# Side-chain swaps in a minibinder against a DUF4268 protein

The target was a DUF4268 domain-containing protein from Flavobacteriales.

Target sequence: MYQYYFRPGYQSEELLIDVFGGAEKESFFPDFMEAIKEINPKMIDILDLWMNDEVLMTIDSDAGTFTVSKDIWGFAFIMADNNQEGLHRINSILEKAQQFEKVDVDFENYK

Starting binder sequence: SERVERIRKFFSRRRKRFILRFGMEADILFERFEKAESEEEVEEVLDEMIEFLRENLSPEKVRKILEYAGL

This is the structural model for those sequences.
């Protein structure tokens, strides 16, 4: 079970998906990719930021391009430059996915 | 000192992700690391950072962060 917020970045109008629970599991990337399979995601780049114990994946899809970043502490973020429609579509898919639980937040907390 | 610079470097590299997760409250702590002028001031900010992490993360995650930071 993975828990996430769909929320703005701090002092930003741009939304992101903040996976705050369960993302440290090795199954996270495969489970996420399976959950969004309907938009035909394809990893087109992977960057190992070894000094930070962080991996950054760039994914192309029918919903456009977005990134998934993950570290060993279990912080994972799904973000997109100039593709807010894609993030909304991914959120809509995750809301229906049994392995993902959306936790509601007040966007005013991020102003 | 060598210890001070190691600690600053560890947190500086991870600053953006901590801000993404925790917001400007975490960023205030990072700014204080940069402005600290003595080893005593750095240790005081570090203690506050550790307390912040313990308030917001599981004990296992805090322990892992501290191990990687060399603390």
């Amino acid at each position: 079970m993975y828990q996430y917020y769909f929320r703005p970045g701090y002092q930003s109008e741009e939304l992101l998906i903040d996976v705050f629970g369960g993302a440290e599991k090795e199954s996270f990337f495969p489970d996420f990719m399976e959950a969004i399979k309907e938009i035909n995601p394809k990893m087109i780049d992977i960057l190992d930021l070894w000094m930070n114990d962080e991996v950054l994946m760039t994914i192309d899809s029918d919903a456009g391009t977005f990134t998934v970043s993950k570290d060993i502490w279990g912080f994972a973020f799904i973000m997109a430059d100039n593709n807010q429609e894609g993030l909304h579509r991914i959120n809509s898919i995750l809301e229906k996915a049994q392995q993902f639980e959306k936790v509601d937040v007040d966007f005013e907390n991020y102003k | 000192s060598e210890r001070v610079e190691r600690i600053r470097k560890f947190f500086s590299r991870r600053r953006k992700r901590f801000i993404l997760r925790f917001g400007m409250e975490a960023d205030i702590l990072f700014e204080r690391f940069e402005k600290a002028e003595s080893e005593e001031e750095v240790e005081e900010v570090l203690d506050e950072m550790i307390e912040f992490l313990r308030e917001n993360l599981s004990p296992e995650k805090v322990r892992k962060i501290l191990e990687y930071a060399g603390l």

All structures and outcomes below were computed, and no affinity was measured.

## 1. M24K+E25P

In helix 2 of the starting binder, M24 grazed target Q11 and E25 had no stable contact. The variant was predicted to gain a great deal of affinity and became the template for further swaps. K24 lay against target Y10 and N109, forming a backbone-to-backbone hydrogen bond with N109, which P25 also touched. Binder I19 and D27 now reached target Y10, and the backbone of binder R21 bonded to target Y110. The pair apparently opened an additional binding patch, perhaps helped by proline stiffening the backbone.

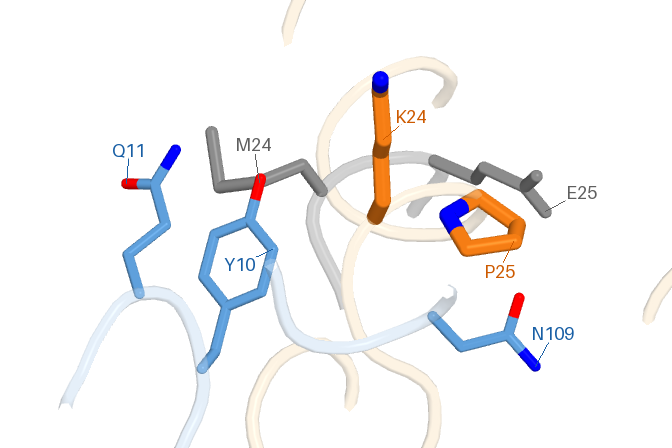
M24K+E25P near target Y10, Q11 and N109, with old side chains gray, new ones orange and target residues blue. Only one of the repeated predictions is pictured each time, with dashes for its possible hydrogen bonds; the text follows the consensus of the predictions, so the two can differ.

## 2. R14T

Binder R14, in helix 1, formed a salt bridge with target D53 and a hydrogen bond to the backbone of target M51. After R14T, the predicted affinity was much lower. T14 touched target W73 but made neither bond, and binder F10 lost its contact with W73. Threonine was probably too short to reach the polar groups around D53.

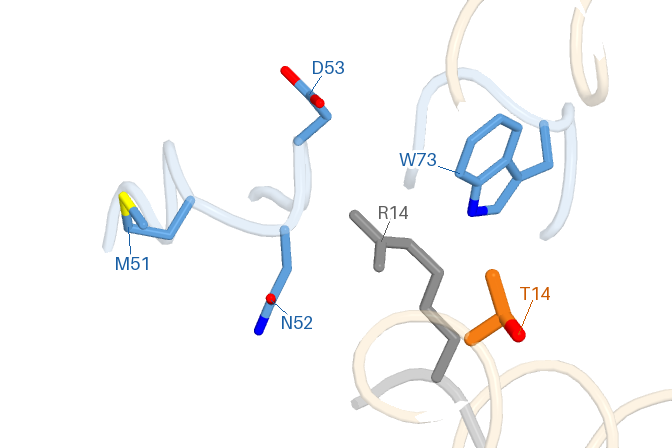
R14T near target M51, N52, D53 and W73.

## 3. I19T+R21P

Binder I19 rested on target Y10, while binder R21 paired with target D18 and lay against target F20, F75 and F77. The swaps greatly weakened predicted binding, and no reliable pose emerged. Proline would remove the salt bridge and could distort helix 1, although its effect was not separated from that of I19T.

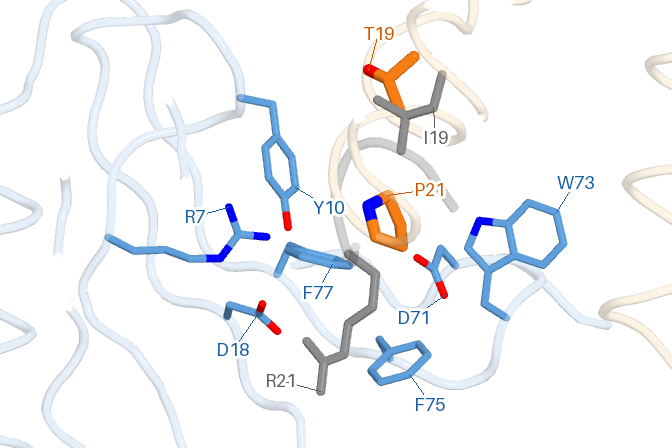
I19T+R21P near target Y10, D18, F75 and F77.

## 4. V4L

Binder V4, early in helix 1, had no persistent target contact. The V4L variant was predicted to gain affinity and became the template. L4 also stayed off the target, and the only added contact was between binder R14 and target N52. Leucine favors helices more than valine does and may have steadied the fold, but the contacts offered little explanation.

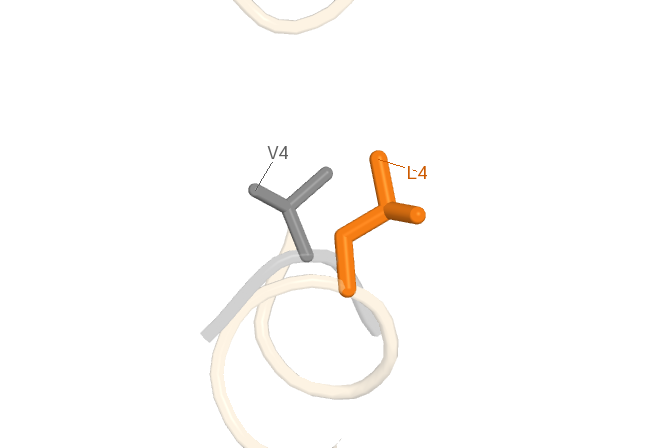
V4L, with no target residue close enough to be drawn.

## 5. F18T+Y68I

Binder F18 touched target F75, and binder Y68, in helix 4, covered target I72 and W73. After these swaps, the computed affinity was far lower, and the binder could not be placed with confidence. Two rings had given way to smaller, branched side chains, which probably covered this hydrophobic surface poorly.

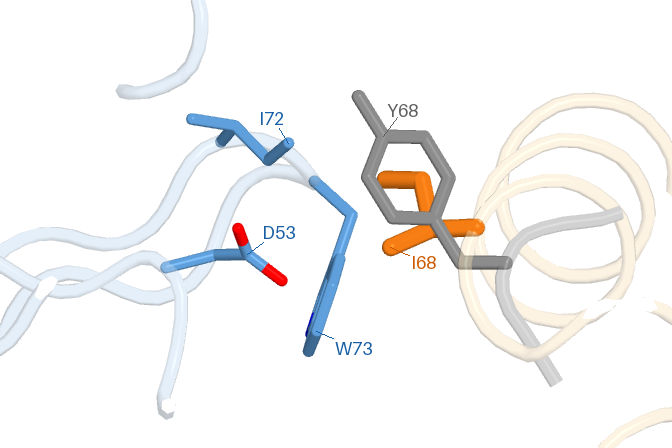
Y68I near target D53, I72 and W73.

## 6. R14K+Y68F

Binder R14 contacted target M51, N52 and D53, and binder Y68 lay on target I72 and W73. The pair strongly weakened modelled binding. K14 kept the D53 salt bridge, but its hydrogen bond went to the backbone of N52 instead of M51. F68 touched only I72, while binder K64 lost its hold on I72 and binder K61 its salt bridge with target E24. Preserving charge and aromatic character was evidently insufficient, possibly because helix 4 sat less snugly.

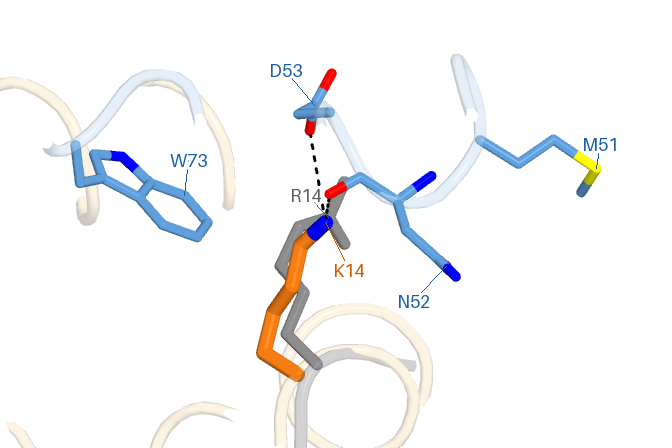
R14K near target M51, N52, D53 and W73.

## 7. R14Y+A26M

Binder R14 still bridged to target D53 and touched target M51 and N52, whereas binder A26 had no lasting target contact. The variant was predicted to gain affinity and replaced the template. Y14 hydrogen-bonded to D53 and packed against it and target W73. Binder R13 took over the D53 salt bridge and the M51 backbone bond, and binder F18 gained contact with W73. Tyrosine plausibly suited a site where an acid adjoins an aromatic ring. M26 stayed off the target, but an indirect contribution could not be excluded.

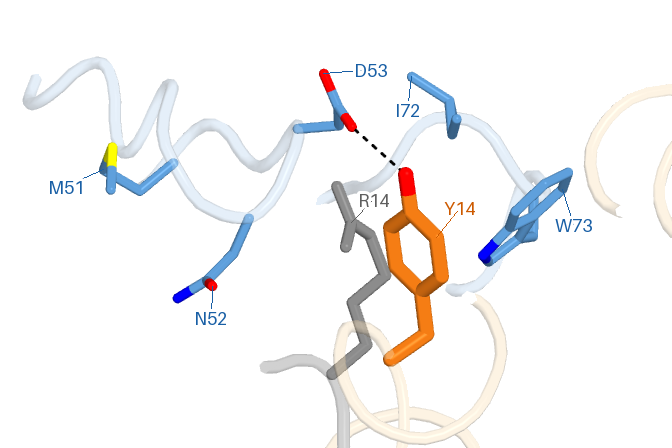
R14Y near target M51, N52, D53, I72 and W73.

## 8. F18H+I65E

Binder F18 lay against target W73 and F75, and binder I65 against W73. After F18H+I65E, the predicted affinity was much lower, with no dependable pose. Both swaps brought polar groups to an aromatic patch, where burying the glutamate charge would probably be especially costly.

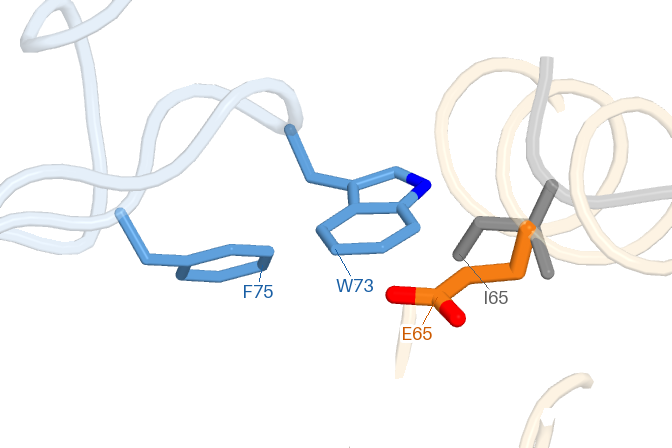
I65E near target W73 and F75.

## 9. L20E+Y68D

Binder L20 touched target F77 and bonded to target R7 through its backbone, while binder Y68 covered target I72 and W73. The swaps markedly weakened predicted binding. E20 added a salt bridge with R7 and a hydrogen bond to the backbone of target Y10, and D68 hydrogen-bonded to W73. However, position 68 lost its packing, and binder F18 and F22 both left target F75. The new polar bonds apparently could not offset the lost hydrophobic contact.

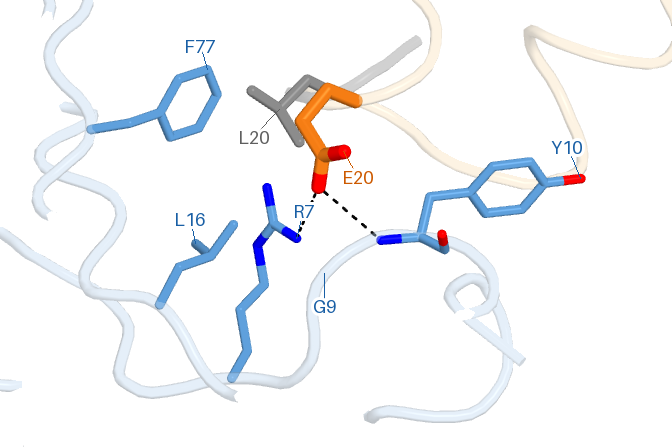
L20E near target R7, G9, Y10, L16 and F77.

## 10. I19W+Y68V

Binder I19 touched target Y10, and binder Y68 touched target I72 and W73. The variant was predicted to lose much of its affinity. W19 reached target Y10 and Q11, but the links from binder R21, K24 and P25 to target N109 and Y110 were disrupted. V68 retained only W73. The bulky tryptophan may have displaced the N109 patch while valine left I72 less covered.

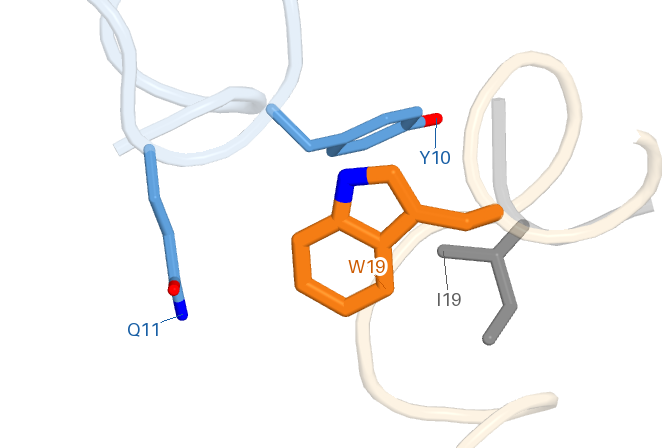
I19W near target Y10 and Q11.

## 11. I19V

Binder I19 had target Y10 as its only partner. After I19V, the predicted affinity was about the same, and the template retained isoleucine. V19 still packed against Y10, suggesting that the extra carbon of isoleucine contributed little.

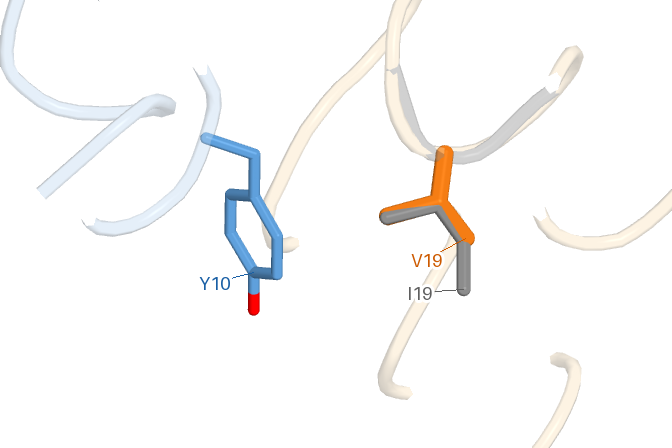
I19V beside target Y10.

## 12. Y14S+P25I

Binder Y14 engaged target D53 and W73, and binder P25 rested on target N109. The swaps sharply weakened predicted binding and left the pose uncertain. Serine offered a hydroxyl without the reach or ring of tyrosine, and isoleucine lacked the backbone restraint of proline. Either could have been responsible.

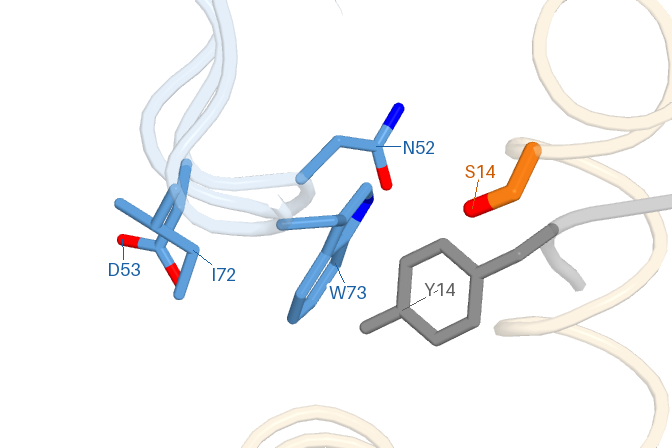
Y14S near target N52, D53, I72 and W73.

## 13. R13M+R17A

Binder R13 bonded to target D53 and the M51 backbone. Binder R17 formed salt bridges with target E54 and D71, hydrogen-bonded to target S69 and the F75 backbone, and touched target F77. The variant was predicted to suffer a large loss of affinity. Neither M13 nor A17 held a stable contact, so the likely cause was the removal of the positive charges facing this acidic cluster.

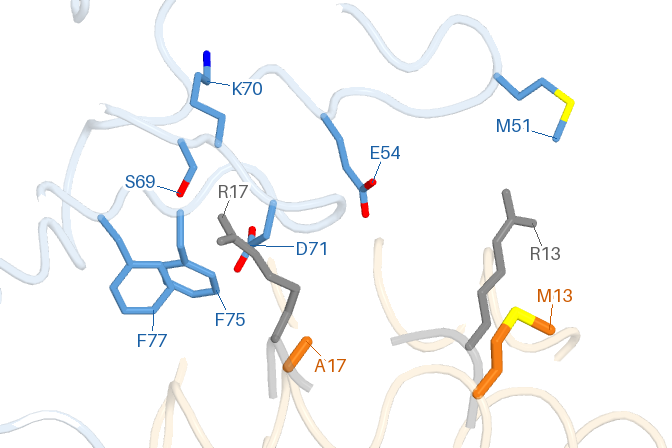
R13M+R17A near target M51, E54, S69, D71, F75 and F77.

## 14. R17W+F22Q

Binder R17 linked target E54, S69 and D71, and binder F22 lay on target F75. After the swaps, the modelled affinity was far lower, and no trustworthy pose was found. Tryptophan could not reproduce the salt bridges of arginine, and glutamine was probably a poorer partner for the F75 ring.

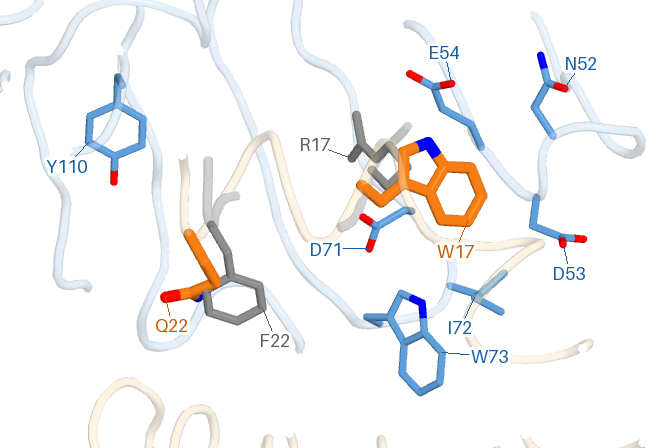
R17W+F22Q near target D53, E54, D71 and W73.

## 15. Y14D+R21F

Binder Y14 bonded to target D53 and touched target W73. Binder R21 paired with target D18 and bonded to the target V19 backbone, though it lay near the like charge of target R7. The pair greatly weakened predicted binding. F21 kept the packing on target F20, F75 and F77 but lost both side-chain bonds. D14 hydrogen-bonded to W73 but no longer engaged D53, and binder R13 lost its bonds to target M51 and D53. Repulsion between D14 and D53 may have compounded the loss at D18.

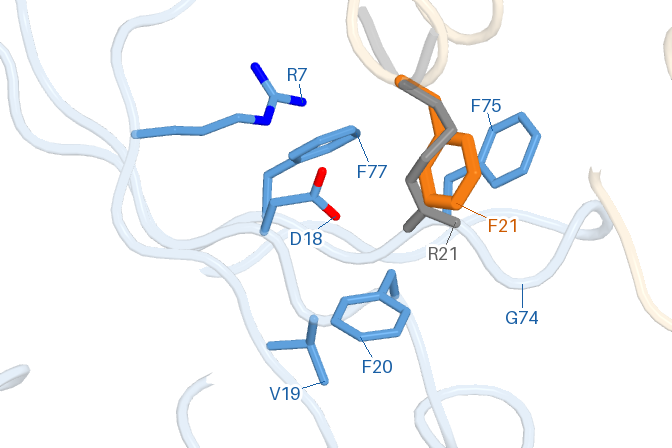
R21F near target R7, D18, V19, F20, F75 and F77.

## 16. K24V+I65T

Binder K24 contacted target Y10 and N109, and binder I65 touched target W73. The variant was predicted to lose affinity heavily, and its placement was unreliable. Valine may have disturbed the backbone geometry near N109, while threonine offered W73 less hydrophobic surface.

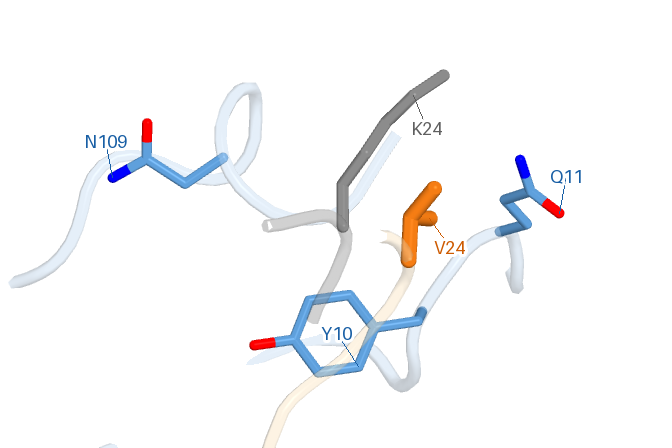
K24V near target Y10, Q11 and N109.

## 17. R17E+K24M

Binder R17 bridged target E54 and D71, and binder K24 lay against target Y10 and N109. After R17E+K24M, the computed affinity was much lower, without a credible pose. Glutamate at 17 would be expected to repel both acids, although the return to methionine at 24 may also have mattered.

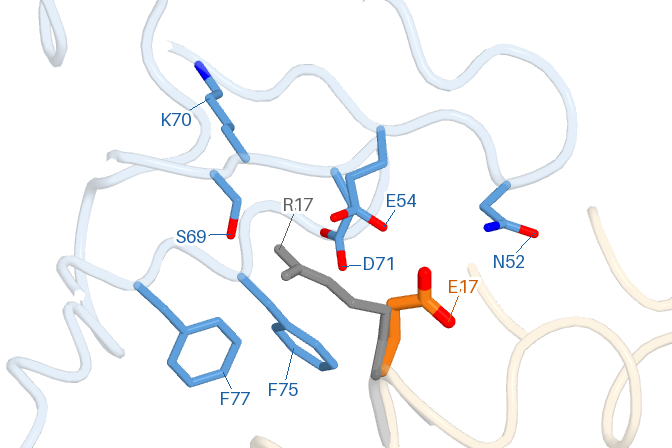
R17E laid onto the template's pose, near target E54, S69, D71, F75 and F77.

## 18. K24Q

Binder K24 packed on target Y10 and N109 and shared a backbone hydrogen bond with N109. K24Q had essentially no effect on predicted binding, and the template kept lysine. Q24 lost the packing but preserved the hydrogen bond, suggesting that backbone placement mattered more here than charge.

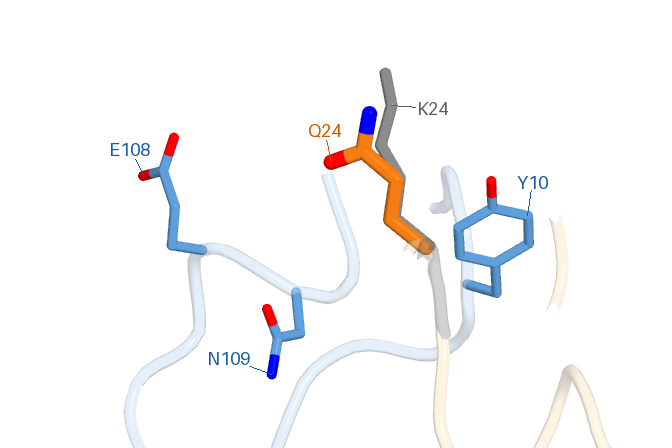
K24Q near target Y10, E108 and N109.

## 19. Y14R+R17E

Binder Y14 contacted target D53 and W73, and binder R17 paired with target E54 and D71. The variant was predicted to lose much of its affinity and had no well-defined pose. Earlier templates had tolerated arginine at 14, so the charge reversal at 17 was the likelier cause.

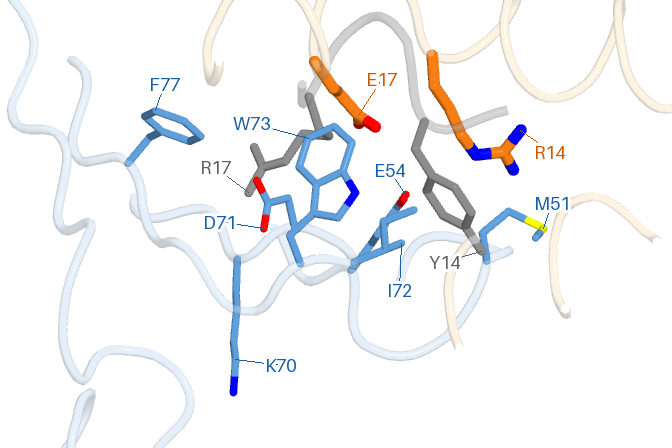
Y14R+R17E near target M51, E54, D71, W73 and F77.

## Final design and target preferences

The best design was variant 7, which carried V4L+R14Y+M24K+E25P+A26M. It had a confidently modelled interface and was predicted to bind far better than the starting binder.

Final binder sequence: SERLERIRKFFSRYRKRFILRFGKPMDILFERFEKAESEEEVEEVLDEMIEFLRENLSPEKVRKILEYAGL

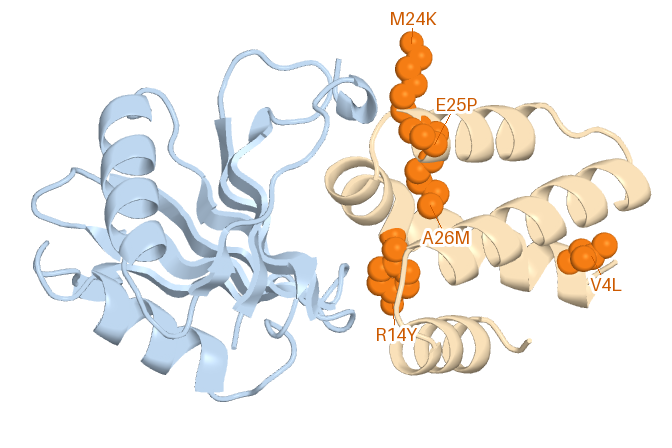
The final complex, with the target pale blue, the binder pale orange and side chains that differ from the start as orange spheres.

The predictions favored arginines facing the target's acids: binder R17 at target E54 and D71, binder R13 at target D53, and binder R21 at target D18. At binder position 14 they favored a long side chain able to reach D53, with tyrosine also covering target W73. The hydrophobic surface of target I72, W73, F75 and F77 was best served by large nonpolar or aromatic side chains, namely binder F10, F18, L20, F22, L57, I65 and Y68. At target Y10 and N109, the preferred binder had isoleucine or valine at 19, lysine or glutamine at 24, and proline at 25.

The predictions disfavored short side chains at binder position 14, acids at 14 or 17, proline at 21, tryptophan at 19, and smaller or more polar residues against the hydrophobic surface. Most of these swaps were tested only in pairs, so their individual costs remained inferences.